# Editing a nanobody against the head fiber

The target is the head fiber, possibly a single domain of it: MNTKEIAAKLNWAMQSVPLAKEQKDTLVNIILQLAEQSSQEIPTYEAATKEKLGLVKQAATVDEVSGDTVEDVKTAVNTLLANLKTAGILA

The starting nanobody, numbered sequentially along its chain: QVQLVETGGGLVQAGGSLRLSCAASGSTSSIDVVGWFRQAPGKEREFVATIILDNDNTYYADSVKGRFTISRDNGKNMVYLQMHSLKPEDTAIYYCAALIITLSGFVLFNNYWGQGTQVTVSS

Folding the sequences together gives this model.
Amino acid sequence: MNTKEIAAKLNWAMQSVPLAKEQKDTLVNIILQLAEQSSQEIPTYEAATKEKLGLVKQAATVDEVSGDTVEDVKTAVNTLLANLKTAGILA
Amino acid sequence: QVQLVETGGGLVQAGGSLRLSCAASGSTSSIDVVGWFRQAPGKEREFVATIILDNDNTYYADSVKGRFTISRDNGKNMVYLQMHSLKPEDTAIYYCAALIITLSGFVLFNNYWGQGTQVTVSS
Repeated sequence: MNTKEIAAKLNWAMQSVPLAKEQKDTLVNIILQLAEQSSQEIPTYEAATKEKLGLVKQAATVDEVSGDTVEDVKTAVNTLLANLKTAGILA
Repeated sequence: QVQLVETGGGLVQAGGSLRLSCAASGSTSSIDVVGWFRQAPGKEREFVATIILDNDNTYYADSVKGRFTISRDNGKNMVYLQMHSLKPEDTAIYYCAALIITLSGFVLFNNYWGQGTQVTVSS
């Protein structure tokens, strides 16, 4: 809803209020100024780099190691490294 | 200056339809918003419908949603209120209103009103 639409709705709502025109206009302007102040731009954050804090993607899950062999551990570690690289957490 | 004249009022049976017209003259190119209001005997004037002329957005009182439609011609000179499924409680004097909004530093409003047209809905 743009400023003109908000202003029109406020002006119409104020028509039944027993105030002088100048008082009604002043009140509507205060409300419009408050509404404008509340519409601040939300900051955007860029992707993180080694030099700057920023957003990172959630890495894909890696299940707990279920086997006891060196091969089982190696597989889990390599999967973890791949998931971290895909998310952009590691170079 | 803007002058508004409402037409199309009359007597209609419950469930019937009427179309009200609001003819604007004078400095009509400056009109930003047109609305319809109504006042029943012994009651305060109440909002019915409004149209924003820049984008044709419309807003309605809950009591008339789905039954009334506000619309306009291609210009700013004619605004209509199409009323369907009329009820005895719709009986009132219907007023057209125009609003000119000056958007500079401090927002200013100029309100213009017609003299009204009677709508009577019999049971």

All structures here are models, and computation rather than measurement decides whether an edit strengthens, weakens or maintains binding.

## CDR2 and CDR3 at the target's helices

What happens when the binder takes T50M and Y59M together? In CDR2, T50 hydrogen-bonds to and rests against target W12, while Y59 hydrogen-bonds to target E5 and lies against K9. Predicted affinity holds about steady, so the starting design remains the current lead. The variant cannot be placed reliably, leaving the methionines' contacts unknown.

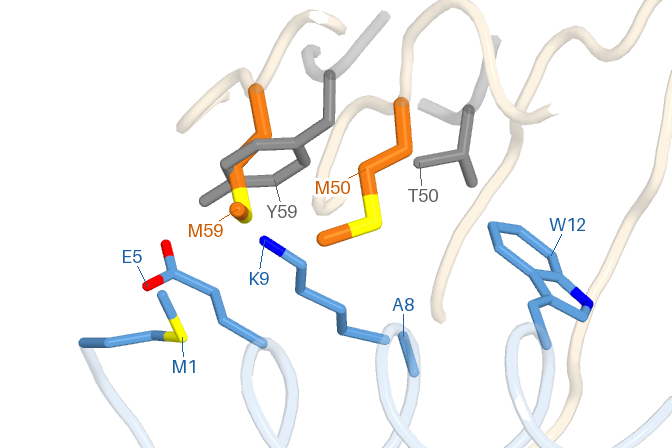
Y59M and T50M near target E5, K9 and W12, with old side chains gray, new ones orange and target residues blue. In every panel, a dashed line is a polar contact in that particular model; a bond that most other predictions lack is treated as absent in the text.

How does T50I fare when paired with F109Y? The first removes the hydroxyl beside target W12. The second alters a CDR3 ring that lies against target A7, N11 and V28, in a residue whose backbone hydrogen-bonds to K21. Predicted affinity decreases. The geometry is uncertain, and either the lost hydroxyl or the added one could be responsible.

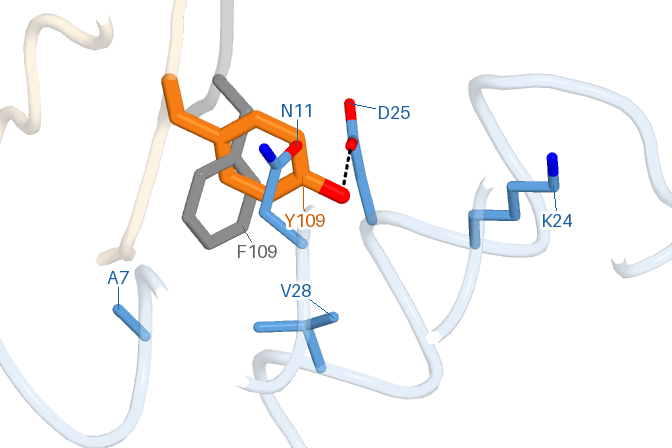
F109Y with target A7, N11, D25 and V28.

What about L103D and F106Y, both in CDR3? L103 only grazes target K4, and F106 sits against target D25 and N29. Predicted affinity is essentially unchanged. An aspartate might pair with a lysine, but no dependable model shows such a contact.

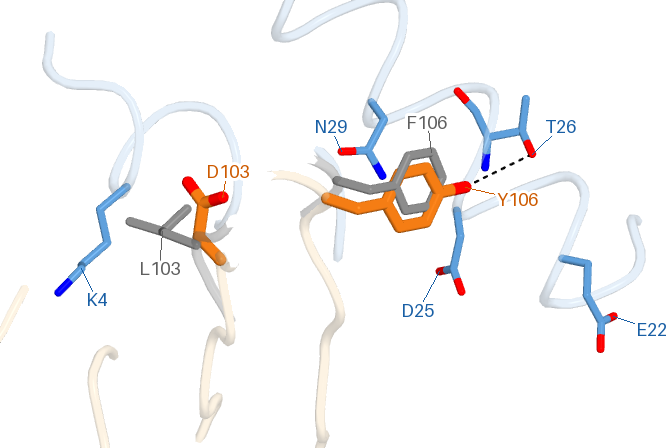
F106Y and L103D near target K4, D25 and N29.

What follows from N57P with I101L? Binder N57 touches and hydrogen-bonds to target E5, and I101 nestles against target K4 and A8. The pair decreases predicted affinity and leaves the binding mode unclear. Proline cannot donate a hydrogen bond, which may matter, though reshaping residue 101 could also contribute.

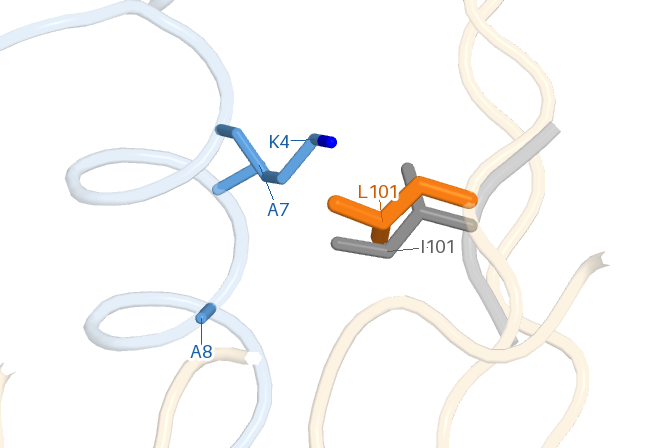
I101L beside target K4, A7 and A8.

Suppose the binder takes T50N and A97G, at two residues that both touch target W12? Predicted affinity decreases, and no trustworthy arrangement emerges. Glycine removes a methyl group and asparagine is more polar than threonine, so the indole may lose nonpolar cover.

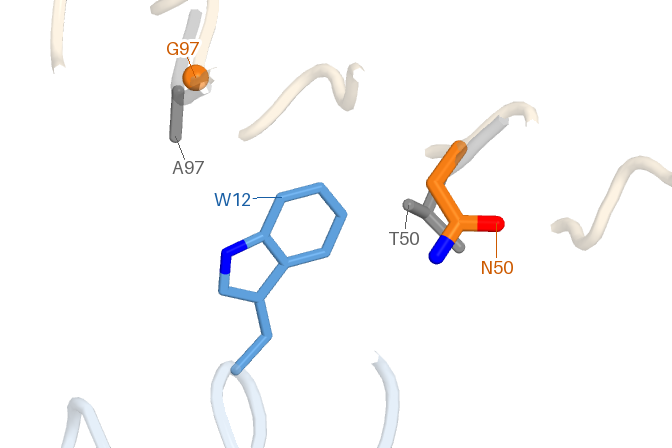
T50N and A97G around target W12.

## Side chains facing V28 and K4

What does F109L do alone, replacing the binder's ring against target A7, N11 and V28? Predicted affinity increases sharply, and this variant becomes the current lead. L109 keeps the contact with V28 and the backbone hydrogen bond to K21, and adds a backbone bond to target D25. Binder N111 also gains a hydrogen bond to target Q15. The smaller hydrophobic side chain probably lets CDR3 settle more comfortably against the helices.

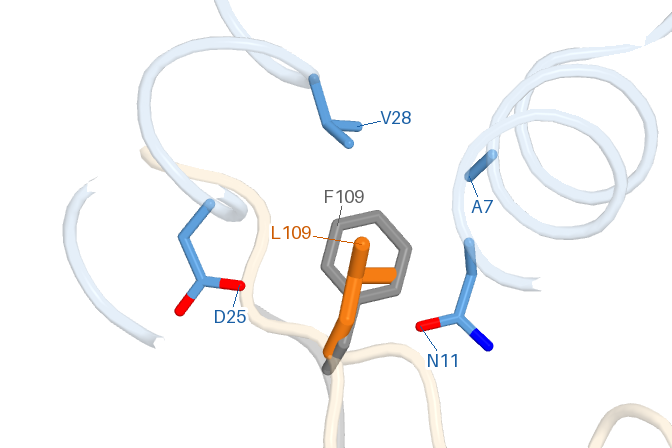
F109L among target A7, N11, D25 and V28.

Where do I52M and L108R take this design? In the current lead, I52 just brushes target A8, and L108 is similarly remote from target K21 and D25. Predicted affinity increases, and both edits are carried forward. M52 lies against target K4 and E5, while R108 stays peripheral, and binder D54 loses its salt bridge to K4. Methionine's flexible reach is a plausible explanation, but the edits are not tested separately.

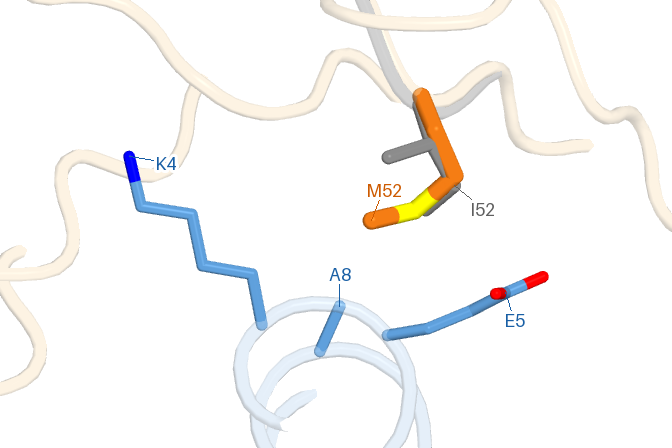
I52M with target K4, E5 and A8.

How does the binder respond to I101E and L103M, where both original residues now lean on target K4? There is a large decrease in predicted affinity, with no reliable model of the complex. Glutamate may look like a partner for lysine, but it could be putting a charge where the lysine's hydrocarbon stem needs nonpolar contact. The methionine's share is unknown.

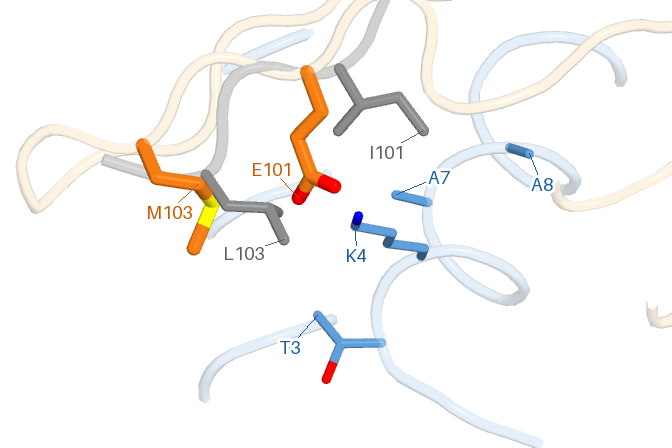
I101E and L103M near target T3, K4, A7 and A8.

## Around W12 and E5

What comes of G35E with F106A? G35, in CDR1, scarcely reaches target W12, whereas F106 covers target D25, T26 and N29. Predicted affinity decreases steeply. E35 makes only glancing contact with target A8, N11 and W12, and A106 hardly reaches N29. Binder L109 picks up target N11, but V33 and A97 lose their packing on W12, and T50 its hydrogen bond. The glutamate may be disturbing the tryptophan's seat, although two edits are in play.

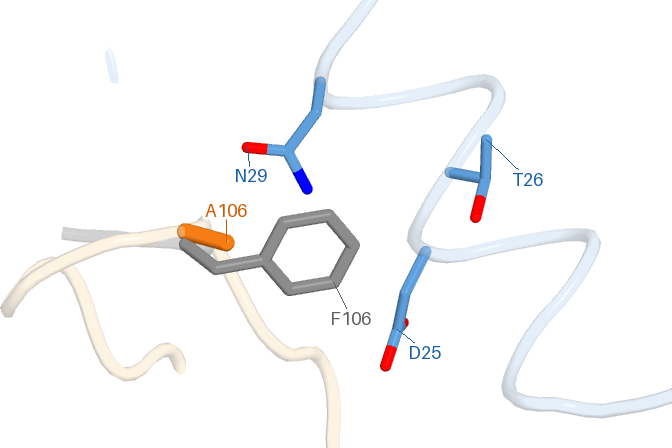
F106A opposite target D25, T26 and N29.

And G35S with N57T? These change the binder's glycine near target W12 and the asparagine that hydrogen-bonds to target E5. Predicted affinity decreases. S35 forms a hydrogen bond to W12 and binder L109 reaches target N11, but T57 all but loses E5. The new bond may not repay the lost one, or position 35 may have little room for any side chain.

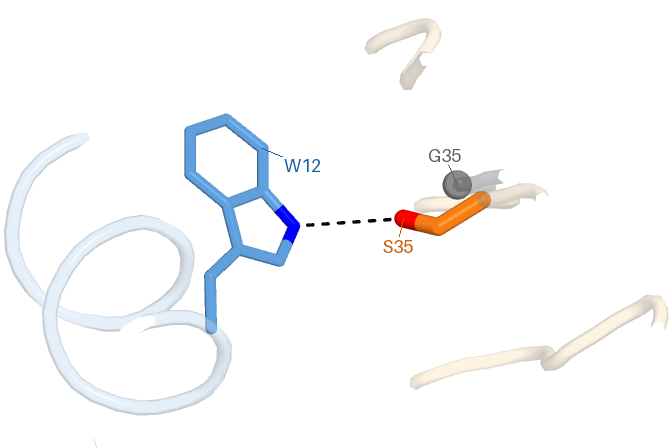
G35S next to target W12.

What is the effect of Y59V alone, at the binder tyrosine that hydrogen-bonds to target E5 and rests on K9? This edit decreases predicted affinity. V59 has no lasting contact with the target, and binder T50 loses its hydrogen bond to W12. Valine is probably too short, which would fit the longer methionine being tolerated here alongside T50M.

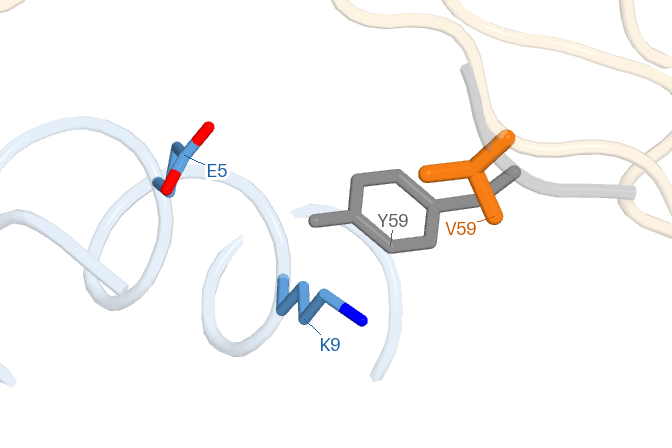
Y59V with target E5 and K9.

## Along CDR3 and across to CDR2

What if M52P comes with L109N? Binder M52 lies against target K4 and E5, while L109 touches target V28 and bonds through its backbone to K21 and D25. Predicted affinity decreases markedly, and the binder's position is unresolved. Proline could distort CDR2, and a polar amide is probably a poor neighbor for valine.

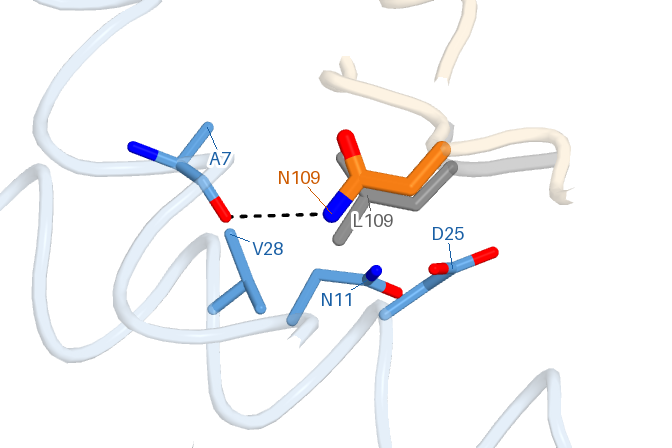
L109N near target A7, N11, D25 and V28.

How does L103W compare with the binder leucine resting on target K4? Predicted affinity stays about level, and the current lead stands. W103 touches target T3 as well as K4. Binder D54 regains its salt bridge to K4 and L109 meets target N11, but I101 loses K4. These shifts may roughly cancel.

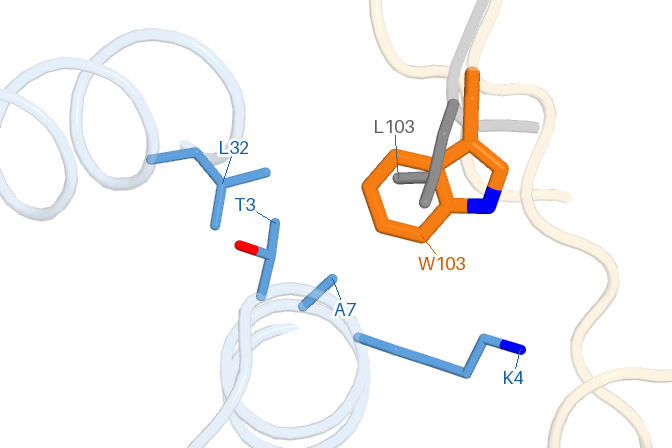
W103 of the L103W variant with target T3, K4, A7 and L32.

What do M52F and L109I make of the binder's contacts with target K4 and E5 on one side and V28 on the other? Predicted affinity is much the same. F52 lies against target E5 and A8. I109 touches target A7, N11 and V28 and keeps the backbone bond to K21, but not to D25. Binder I101 gains A8, while T50 loses its bond to W12 and L99 loses N11. Both sites appear to accept another hydrophobic shape, at least in combination.

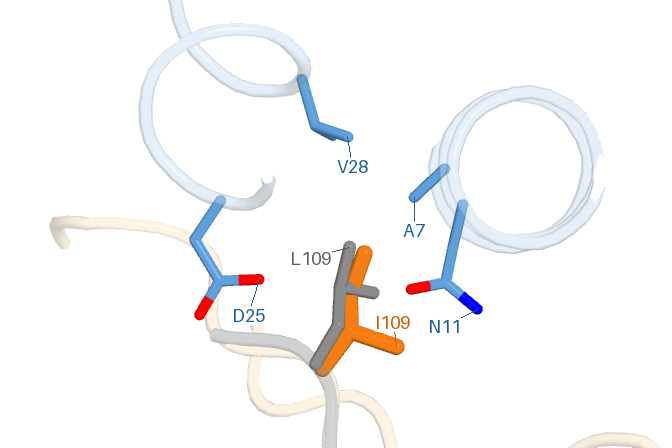
L109I among target A7, N11, D25 and V28.

What happens with N110P, at a binder residue that only skims target K21? A large decrease in predicted affinity follows. P110 remains just as marginal, and binder I101, L103 and L109 even gain contacts with target A8, T3 and A7, respectively. The contacts do not explain the result; proline may restrict the loop's backbone unfavorably.

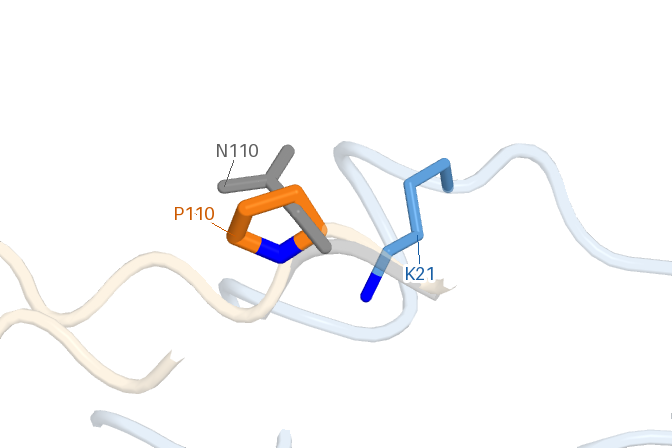
N110P beside target K21.

What about F106G, which removes the binder's ring from target D25, T26 and N29? Predicted affinity hardly moves. G106 makes no persistent contact. Neighboring V107 gives up target N29 and L32 for V28, binder M52 loses K4, and L103 and L109 pick up T3 and N11. The loop seems able to resettle without the ring, which points toward G35E in the earlier loss with F106A, though alanine and glycine need not behave alike.

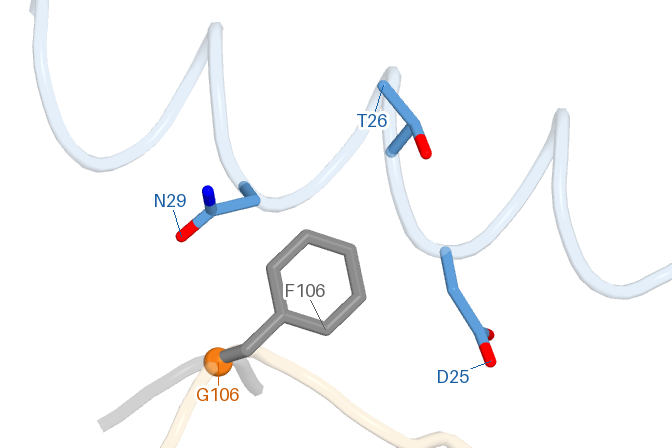
F106G opposite target D25, T26 and N29.

## The surface facing A8 and W12

How do V33A and S104G play out? V33, in CDR1, presses against target A8 and W12, while S104 has no consistent target contact. Predicted affinity increases, making this variant the current lead. A33 only brushes A8 and W12, and G104 stays clear of the target, so the contacts offer no direct explanation. Alanine might relieve crowding, or glycine might ease a turn in CDR3.

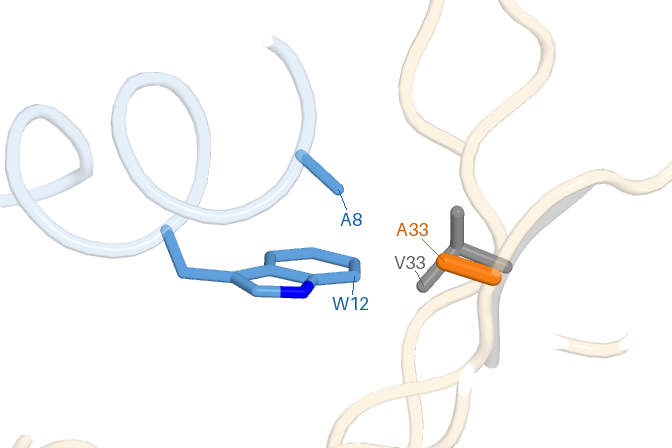
V33A near target A8 and W12.

What does L99Y do to a binder position that touches target A8, N11 and W12? Predicted affinity decreases sharply, and the complex cannot be modelled with confidence. Tyrosine's larger ring and hydroxyl probably do not fit the space that leucine fills.

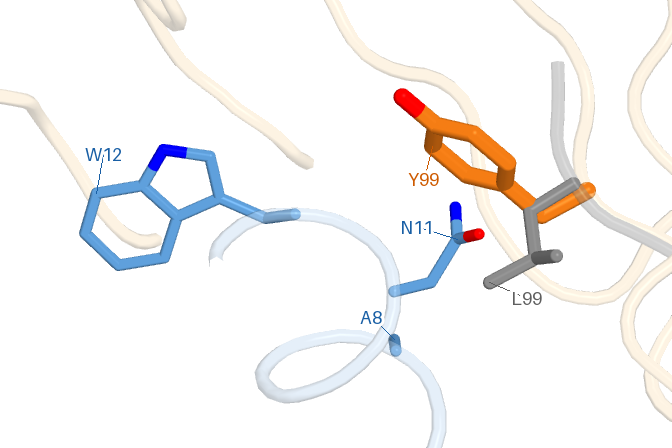
L99Y with target A8, N11 and W12.

## The whole interface

The best design carries V33A, I52M, S104G, L108R and F109L: QVQLVETGGGLVQAGGSLRLSCAASGSTSSIDAVGWFRQAPGKEREFVATIMLDNDNTYYADSVKGRFTISRDNGKNMVYLQMHSLKPEDTAIYYCAALIITLGGFVRLNNYWGQGTQVTVSS

Its predicted affinity is far above that of the start, and its interface is modelled with moderate confidence.

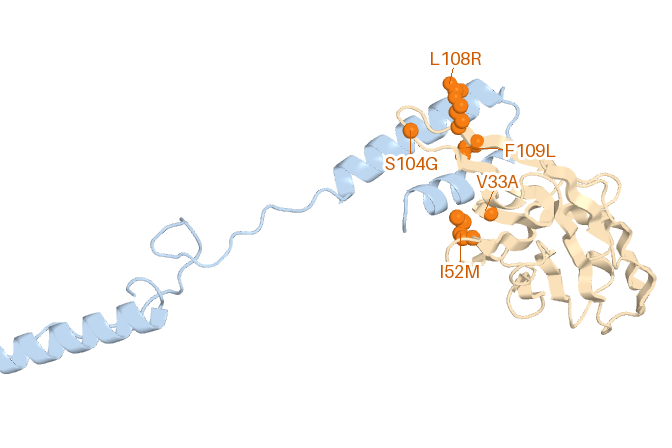
The final complex, with the target pale blue, the binder pale orange and side chains that differ from the start as orange spheres.

The predictions favor a snug, mostly nonpolar seat for target W12, formed by binder F37, F47, T50, A97 and L99, with small residues nearby at 33 and 35. At target K4, they favor hydrophobic side chains at binder 52, 101 and 103, alongside a salt bridge from D32. Binder N57 supplies a hydrogen bond to target E5, and N111 one to N11, while W113 rests on Q15. A long side chain at binder 59 appears useful, although Y59 is not among the final model's contacts.

Against target V28, the predictions prefer leucine to phenylalanine at binder 109, the clearest gain from a single edit. The backbones of binder 107 and 109 bond to target N29 and K21, while the side chains at 103 and 106 tolerate variation.

The single edits to avoid, by these predictions, are tyrosine at 99, proline at 110 and valine at 59. Glutamate at 35 or 101, proline at 52 or 57, and polar side chains at 109 are also suspect, though each appears only in a pair.